Reading a nanobody interface on a secretion sorting domain

An aspartate, the only acidic residue in the site, sits in a loop among serines and an isoleucine, beside a strand of greasy and polar side chains. The target is the secretion system C-terminal sorting domain-containing protein of Winogradskyella psychrotolerans, and the binder is a nanobody. Every structure and binding effect here is computed, not measured.

Target sequence: MNIYPNPVSDNLFISKPNSEVLDVVLYDIYGNSVLQQKTIGESVDVSILTEGIYFIEISSENGRRIQKIIKA

Starting nanobody: QVQLVESGGGLVQAGGSLRLSCAVSGRTSSIYVVGWFRQAPGKEREFVAGILWSSGGWYVADSAKGRFTISRDNAKNSVYLQMDSLKPEDTALYYCAARRRSRGYDSRGAEEYHYWGQGTQVTVSS

Backbone model:
Amino acid sequence: MNIYPNPVSDNLFISKPNSEVLDVVLYDIYGNSVLQQKTIGESVDVSILTEGIYFIEISSENGRRIQKIIKA
Amino acid sequence: QVQLVESGGGLVQAGGSLRLSCAVSGRTSSIYVVGWFRQAPGKEREFVAGILWSSGGWYVADSAKGRFTISRDNAKNSVYLQMDSLKPEDTALYYCAARRRSRGYDSRGAEEYHYWGQGTQVTVSS
């Protein structure tokens, strides 16, 4: 599973080998959730977020991953 | 050129639920976010929840987390606010609002929203 681009301005893309449902949550540096999306698709529109550092949490039946992203 | 009509408000007892609806019409291709705001007497208009029109990404105010859910039905051009576990503090006039994509920094500010409905009253009794 790859998440790109980083830094990101408008759309984050999630590259994965299967078409499972993903629960996506973005958190600010204080741990507050600022954007959530349930998707089978490969992108998350982050253009609503202000510039800064965020953490993206991606969850599915097969696991959970957290990664730092930089919103430009 | 965008019209928003709220419905579903009413009187409900604490602990109850309501579903608000916002029918969106006009030139919906210009819409980036649809949001719900509320205003209690003597208070400023407060952001409740927003949903990105195309992607369905959503975000909610801290006061609504775990209790309110925003969703959309693109076939009906409608946005819904499901309100559960209602408290008397949720009593307010609820507005549906929409905004275009813009170069801005505040996704939750009422001043960022260009189109507004007339509001629907929610009253939660103890």
């Amino acid at each position: 599973m790859n998440i790109y681009p980083n830094p990101v301005s408008d759309n984050l893309f999630i590259s994965k080998p299967n078409s499972e449902v993903l629960d996506v949550v973005l958190y600010d540096i204080y741990g507050n959730s600022v954007l959530q999306q349930k998707t089978i698709g490969e992108s998350v529109d982050v253009s609503i977020l202000t510039e800064g550092i965020y953490f993206i949490e991606i969850s599915s039946e097969n696991g959970r991953r957290i990664q730092k992203i930089i919103k430009a | 050129q965008v019209q928003l009509v709220e419905s579903g408000g009413g009187l409900v007892q604490a602990g109850g639920s309501l579903r608000l609806s916002c029918a969106v019409s006009g030139r919906t291709s210009s819409i980036y976010v649809v949001g719900w705001f509320r205003q209690a007497p003597g208070k400023e208009r407060e952001f409740v929840a927003g949903i990105l029109w195309s992607s369905g990404g959503w975000y909610v105010a801290d006061s609504a987390k775990g209790r309110f859910t925003i969703s959309r039905d693109n076939a009906k051009n409608s946005v819904y606010l499901q309100m559960d576990s209602l408290k008397p503090e949720d009593t307010a006039l609820y507005y549906c609002a929409a905004r275009r994509r813009s170069r801005g920094y505040d996704s939750r500010g009422a001043e960022e929203y260009h189109y507004w409905g007339q509001g629907t009253q929610v009253t939660v009794s103890s």

Numbering runs sequentially along each chain, without an antibody scheme. Mutated residues always belong to the nanobody, and the residues they touch to the target. Initially, the nanobody's CDR1, CDR2 and CDR3 loops meet around the target's Asp45, Ser47 and Ile48, while CDR2 also follows the strand at Leu35 and Gln36. Each candidate is made from, and compared with, the working design, the best so far.

Tyr59 in CDR2 rests on Leu35 and Ile48, and Ser107 in CDR3 on Ile48. What follows from Tyr59 to Phe with Ser107 to Phe?

Prediction: The candidate is predicted to bind more weakly. Both phenylalanines keep those contacts, but the nanobody's Arg101 loses its salt bridge to Asp45, and its framework Lys65 a hydrogen bond to the Ser33 backbone. These losses may outweigh any added hydrophobic contact.

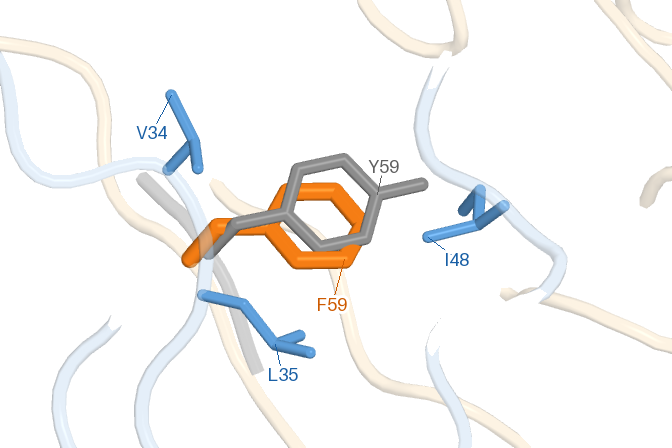
Tyr59 to Phe near Val34, Leu35 and Ile48, with the old side chain gray, the new one orange and target residues blue. These views use one predicted model apiece and draw its polar contacts as dashes; the text counts only contacts that most of the models share.

Tyr32 in CDR1 hydrogen-bonds to Asp45, Ser47 and the backbone of Ile48, and leans on Ile48. How does Tyr32 to Phe fare alongside Tyr59 to Pro, at the Leu35 and Ile48 contact?

Prediction: Predicted binding is greatly reduced, and no reliable complex emerges. Phenylalanine lacks the hydrogen-bonding hydroxyl, and proline may distort CDR2; either could be responsible.

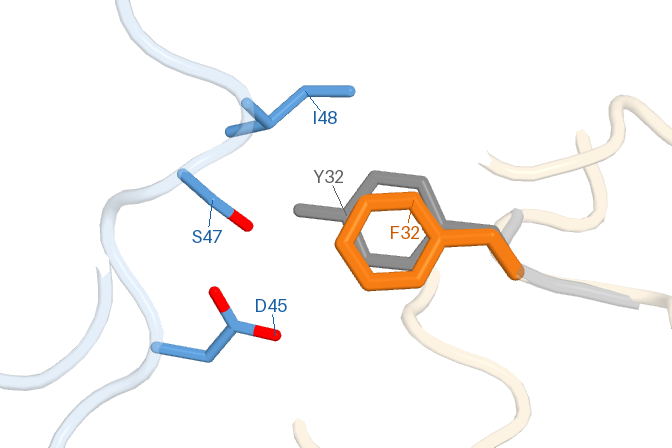
Tyr32 to Phe, overlaid on the earlier pose, near Asp45, Ser47 and Ile48.

Tyr105 in CDR3 only grazes Thr50. What if Tyr105 to Asn accompanies Tyr59 to Phe, over Leu35 and Ile48?

Prediction: The pair is predicted to improve binding and becomes the working design. Phe59 keeps its hydrophobic partners and Asn105 brushes Ile48 and Thr50, though the nanobody's Tyr32 stops hydrogen-bonding to Asp45. The contacts do not explain the gain.

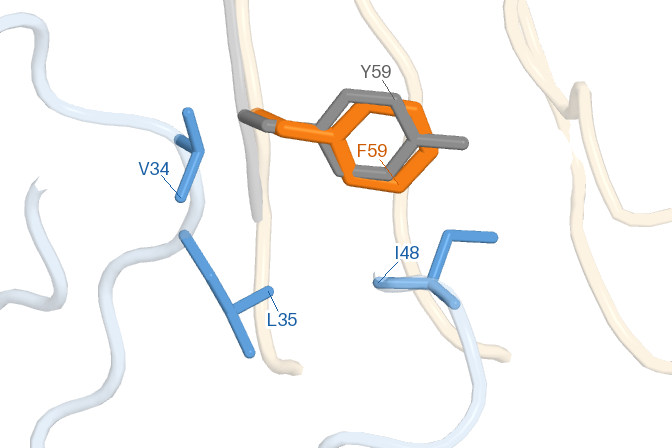
Tyr59 to Phe beside Val34, Leu35 and Ile48.

In CDR2, Leu52 lies against Asp45, while Ser55 skims Gln37 and Asp45. What do Leu52 to Trp and Ser55 to Gly do?

Prediction: They are predicted to impair binding severely, leaving the placement uncertain. Tryptophan may crowd the aspartate, and glycine may loosen the loop.

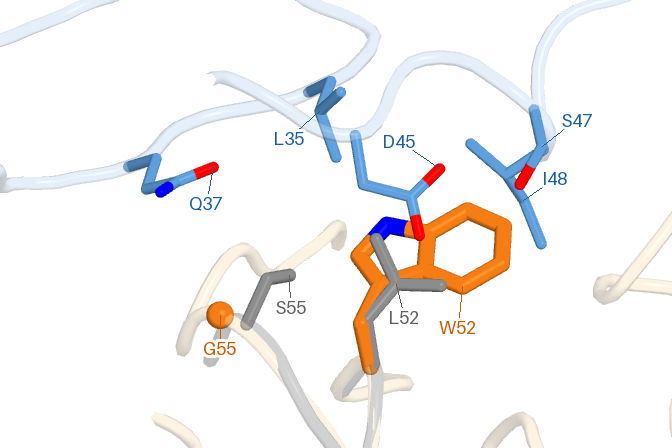
Leu52 to Trp and Ser55 to Gly, overlaid on the earlier pose, near Gln37, Asp45 and Ile48.

Trp58 in CDR2 pairs backbone to backbone with Gln36 and covers Gln36 and Gln37; Phe59 covers Leu35 and Ile48. What comes of Trp58 to Asn with Phe59 to Arg?

Prediction: This candidate is predicted to bind far more weakly, with no dependable docking. Removing both rings probably strips away packing along the strand, and arginine brings charge to a greasy patch.

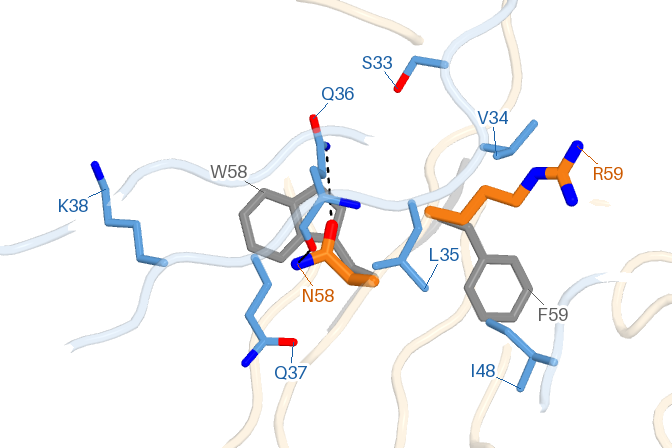
Trp58 to Asn and Phe59 to Arg near Leu35, Gln36, Gln37 and Ile48.

With Leu52 against Asp45 and Ser55 just reaching Gln37 and Asp45, how do Leu52 to Arg and Ser55 to His compare?

Prediction: Predicted binding is sharply reduced, and the complex is unresolved. A positive charge might seem to suit Asp45, but the nanobody's Arg101 already pairs with it, and the larger side chains may not fit.

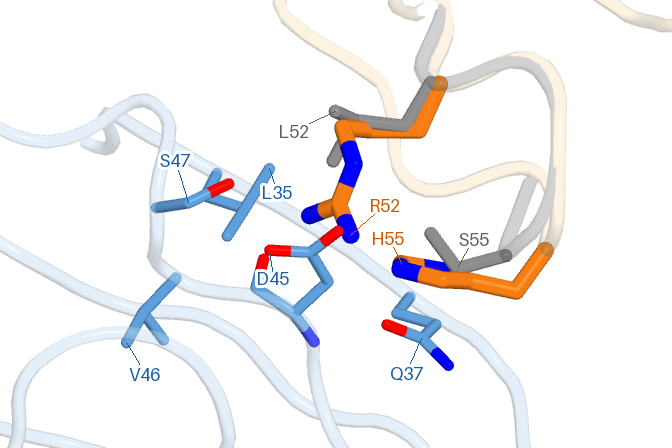
Leu52 to Arg and Ser55 to His, overlaid on the earlier pose, near Gln37, Asp45 and Ser47.

Trp58 lies along Gln36 and Gln37, and Phe59 on Leu35 and Ile48. What about Trp58 to Phe with Phe59 to Val?

Prediction: The mutations are predicted to impair binding heavily, and no trustworthy arrangement appears. Both side chains remain hydrophobic but shrink, suggesting that size and shape matter here.

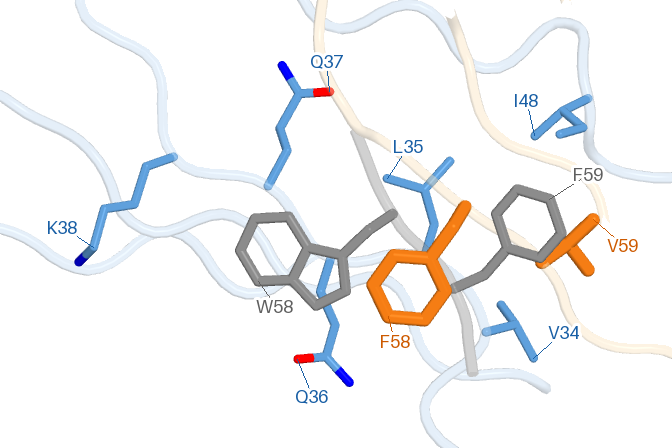
Trp58 to Phe and Phe59 to Val near Leu35, Gln36, Gln37 and Ile48.

Gly57 in CDR2 sits lightly against Leu35, Gln36 and Gln37, and Ser107 contacts Ile48. What results from Gly57 to Leu and Ser107 to Arg?

Prediction: The nanobody is predicted to bind much more weakly and finds no settled position. Leucine may obstruct the close approach to the strand, or arginine may sit poorly against isoleucine.

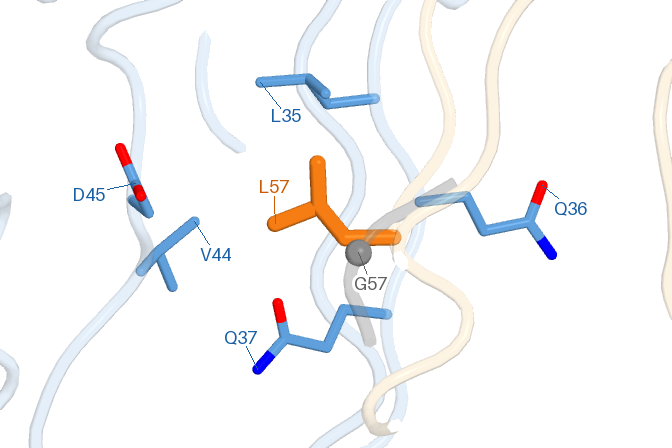
Gly57 to Leu near Leu35, Gln36 and Gln37.

Tyr32 hydrogen-bonds to Ser47 and the Ile48 backbone and leans on Ile48; Trp58 lines Gln36 and Gln37. How does Tyr32 to Asp fare with Trp58 to Phe?

Prediction: Predicted binding is greatly reduced. Asp32 makes no lasting contact, and Phe58 holds Gln36 but not Gln37. The nanobody's Gly104 gains a backbone hydrogen bond with Ser47, while its Arg101 loses its bond to that serine. Aspartate is probably too short, and may be repelled by Asp45.

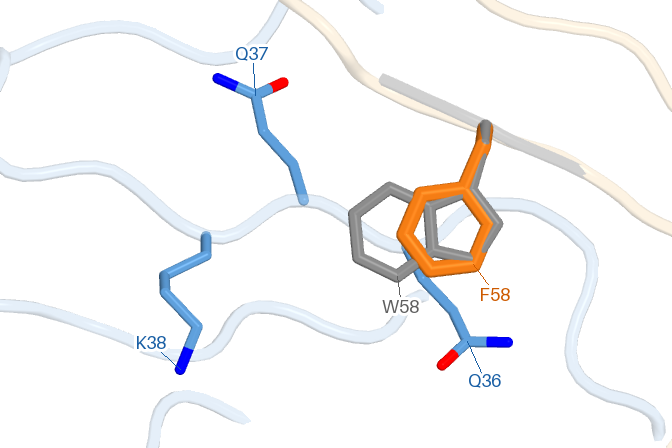
Trp58 to Phe near Gln36, Gln37 and Lys38.

Phe59 rests on Leu35 and Ile48, while Gly109 in CDR3 has no persistent partner. What is the effect of Phe59 to Tyr with Gly109 to Asn?

Prediction: The candidate is predicted to bind more weakly. Tyr59 keeps the same partners, Asn109 finds none, and the nanobody's Asn105 gains packing on Ile48 and a hydrogen bond to the Ser47 backbone. These contacts leave the decline unexplained.

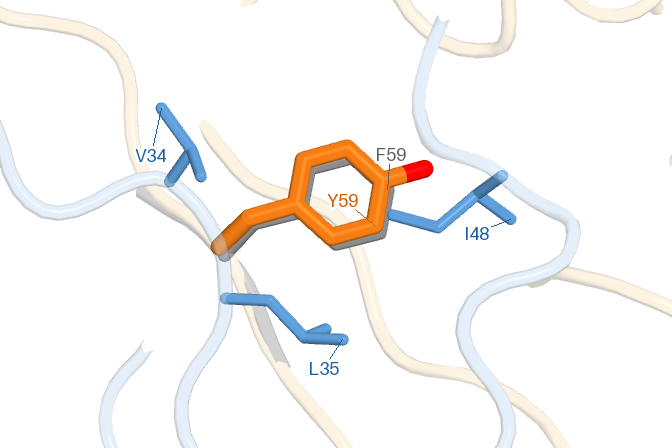
Phe59 to Tyr near Val34, Leu35 and Ile48.

Leu52 touches Asp45, and Asn105 brushes Ile48 and Thr50. What happens with Leu52 to Val and Asn105 to Arg?

Prediction: A large reduction in binding is predicted, without a credible complex. Smaller and larger replacements for Leu52 have now fared poorly, hinting at a snug fit, though each came with another mutation.

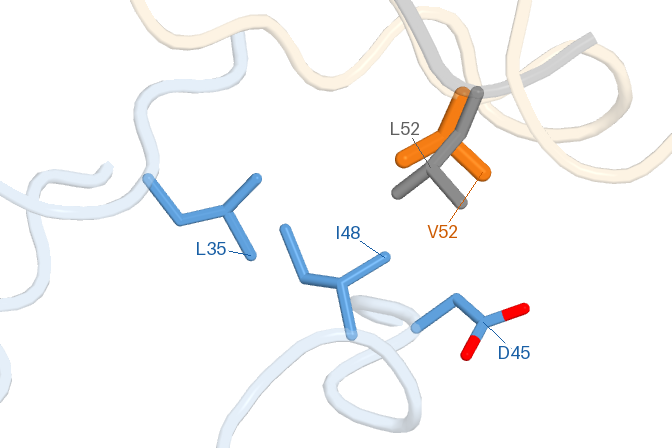
Leu52 to Val near Leu35, Asp45 and Ile48.

Val33 in CDR1 grazes Ile48; Arg101 in CDR3 forms a salt bridge with Asp45 and a hydrogen bond to Ser47. What follows from Val33 to Ile with Arg101 to Trp?

Prediction: Predicted binding is drastically reduced, and the docking is uncertain. Tryptophan cannot complement the aspartate's charge, making it the likelier cause, although the isoleucine may contribute.

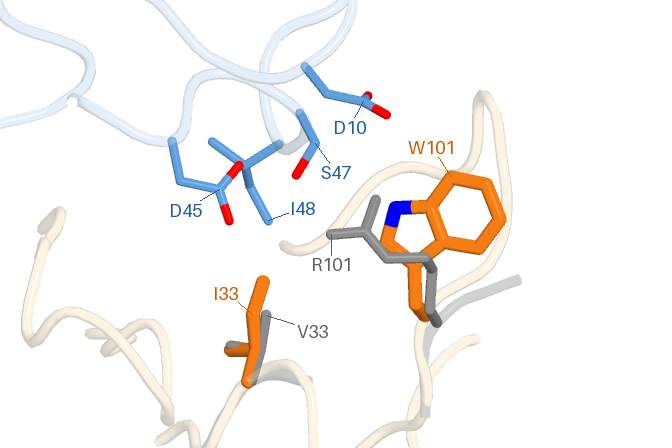
Arg101 to Trp and Val33 to Ile, overlaid on the earlier pose, near Asp45, Ser47 and Ile48.

Tyr32 engages Ser47 and Ile48, and Phe59 meets Leu35 and Ile48. How do Tyr32 to Arg and Phe59 to Tyr perform?

Prediction: Together they are predicted to impair binding greatly, with no convincing placement. Arginine can donate hydrogen bonds, but probably cannot reproduce the fit of tyrosine's ring and hydroxyl.

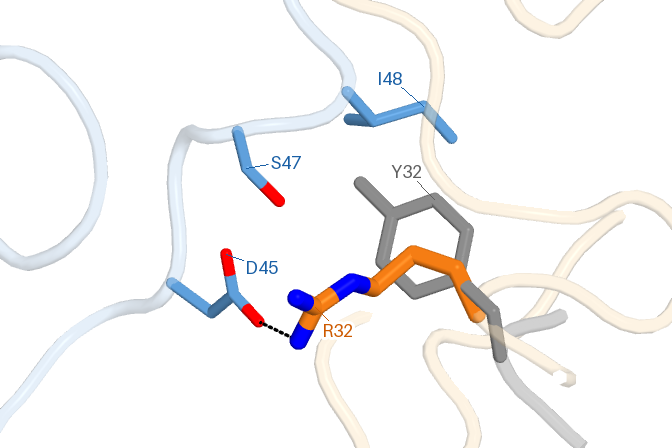
Tyr32 to Arg near Asp45, Ser47 and Ile48.

Ser55 skims Gln37 and Asp45, and Ser107 lies on Ile48. What do Ser55 to Thr and Ser107 to Phe bring?

Prediction: This candidate is predicted to bind more tightly and becomes the working design. Thr55 also grazes Ser43, and Phe107 spans Leu35 and Ile48. The nanobody's Phe59 leaves those residues for Ser33, its Tyr32 hydrogen-bonds to and presses on Asp45, and its Lys65 releases the Ser33 backbone. Phe107 plausibly suits this greasy patch, but it also appeared in the first, less favorable candidate, so its surroundings seem to matter.

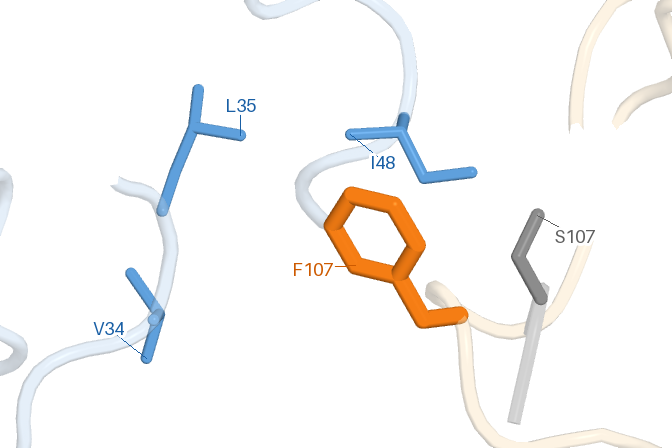
Ser107 to Phe near Val34, Leu35 and Ile48.

Arg101 holds Asp45 and Ser47, while Asn105 lightly meets Ile48. What comes of Arg101 to Gly with Asn105 to Gln?

Prediction: Predicted binding is steeply reduced. Gly101 has no stable contact and Gln105 just reaches Thr50. The nanobody's Phe59 slips back to Leu35 and Ile48, and its Phe107 loses Leu35. The missing salt bridge is a likely cause.

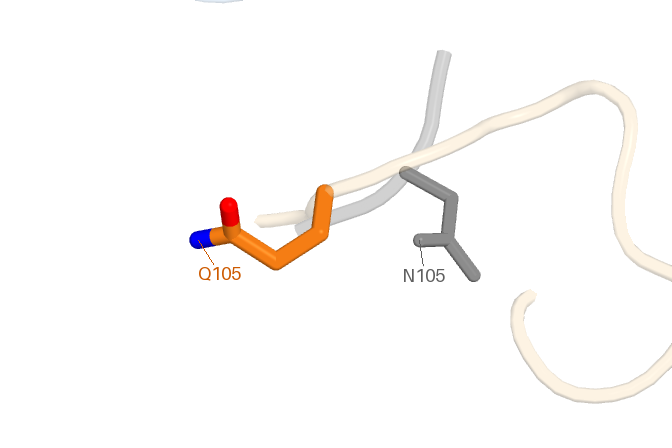
Asn105 to Gln, with no target residue close enough to draw.

Trp58 pairs with the Gln36 backbone and covers Gln36 and Gln37; Asp106 in CDR3 grazes Ile48. What about Trp58 to Gln with Asp106 to Ile?

Prediction: The pair is predicted to impair binding severely, yielding no reliable complex. Glutamine lacks the broad ring that may steady the backbone pairing, though the isoleucine's share is unknown.

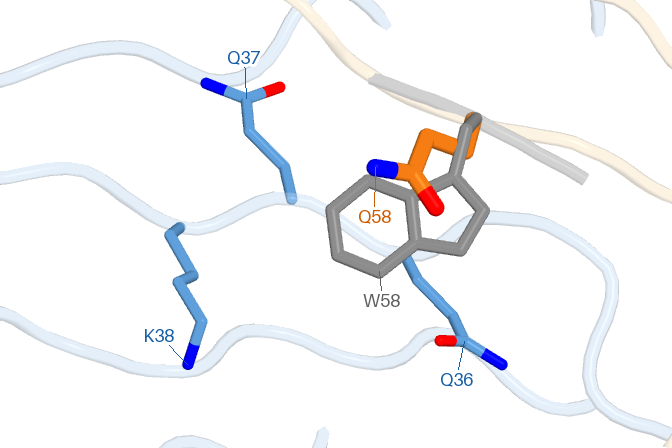
Trp58 to Gln near Gln36, Gln37 and Lys38.

Tyr32 engages Asp45, Ser47 and Ile48, and Phe59 now rests on Ser33 and Val34. How does Tyr32 to Asn fare with Phe59 to Ile?

Prediction: The candidate is predicted to bind far more weakly. Asn32 only brushes Ile48, and Ile59 retains just Val34. The nanobody's Thr55 gains a hydrogen bond to Gln37, but its Arg101 releases Asp45 and Ser47, suggesting that tyrosine helps position the arginine.

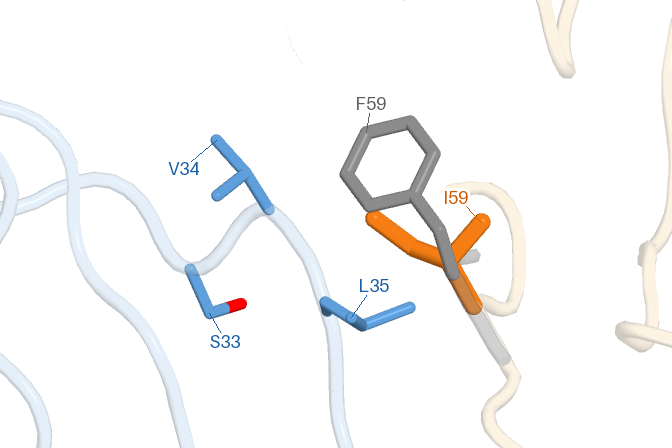
Phe59 to Ile near Ser33, Val34 and Leu35.

In CDR3, Asp106 grazes Ile48 and Arg108 has no lasting partner. What is the effect of Asp106 to Ser with Arg108 to Lys?

Prediction: Predicted binding is improved, and this becomes the working design. Ser106 still only grazes Ile48, and Lys108 has no regular contact, so the contacts offer no explanation. Removing a negative charge near an acidic site might help.

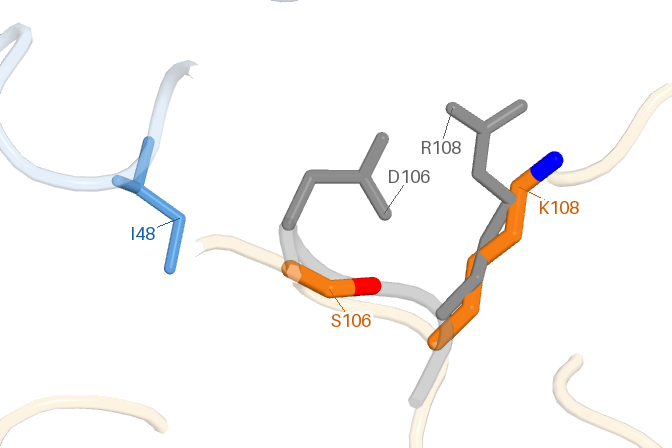
Asp106 to Ser and Arg108 to Lys, with the target's Ile48.

Thr55 now lies against Asp45 and hydrogen-bonds through its backbone to Gln37, while Trp58 lines Gln36 and Gln37. What follows from Thr55 to Gly with Trp58 to Gln?

Prediction: Predicted binding is greatly reduced, and the nanobody shifts. Gly55 scarcely reaches Gln37, and Gln58 keeps only Gln36, backbone pairing included. The nanobody's Tyr32 loses Asp45, and its Arg101 loses the salt bridge, so CDR2 may brace that whole cluster.

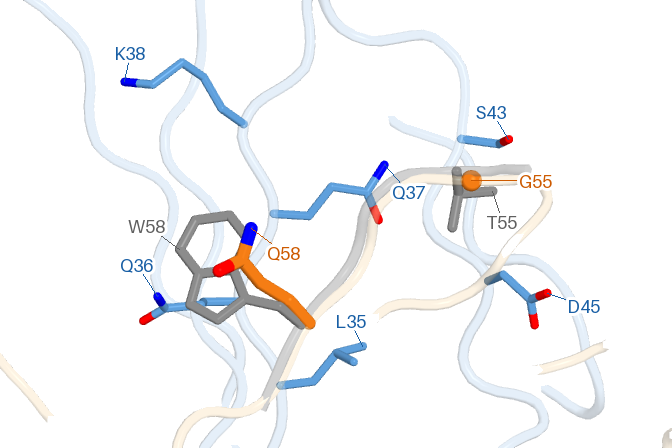
Trp58 to Gln and Thr55 to Gly near Gln36, Gln37 and Asp45.

The best design overall carries Ser55 to Thr, Tyr59 to Phe, Tyr105 to Asn, Asp106 to Ser, Ser107 to Phe and Arg108 to Lys. It is predicted to bind far more tightly than the starting nanobody, through a confidently modelled interface.

Final nanobody: QVQLVESGGGLVQAGGSLRLSCAVSGRTSSIYVVGWFRQAPGKEREFVAGILWSTGGWFVADSAKGRFTISRDNAKNSVYLQMDSLKPEDTALYYCAARRRSRGNSFKGAEEYHYWGQGTQVTVSS

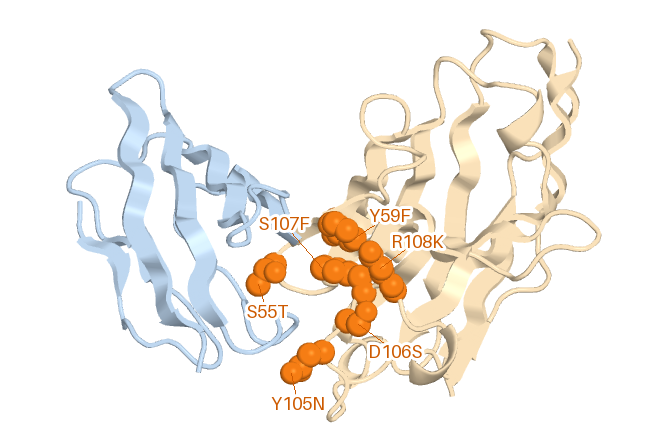
The final complex, with the target pale blue, the nanobody pale orange and side chains that differ from the start as orange spheres.

At the target's Asp45, Ser47 and Ile48, the predictions favor a binder with Arg101 for charge pairing and Tyr32 for both hydrogen bonding and ring packing, with Leu52 and Thr55 fitted against the aspartate. Along the target's strand, they favor Trp58 pairing with Gln36 and covering Gln37, beside a compact Gly57. Phenylalanines suit the neighboring surface, with the binder's Phe59 on Ser33 and Val34 and its Phe107 on Leu35 and Ile48. At the edges, its small polar Asn105 meets Ile48, Leu49 and Thr50, and its Lys65 hydrogen-bonds to Ser33.

Because mutations came in pairs, individual effects remain inferences. Still, the predictions argue against replacing the binder's Tyr32, Leu52, Trp58 or Arg101, losing the ring at its position 59, putting charge against the greasy patch, or adding packing at the expense of the salt bridge to the target's Asp45.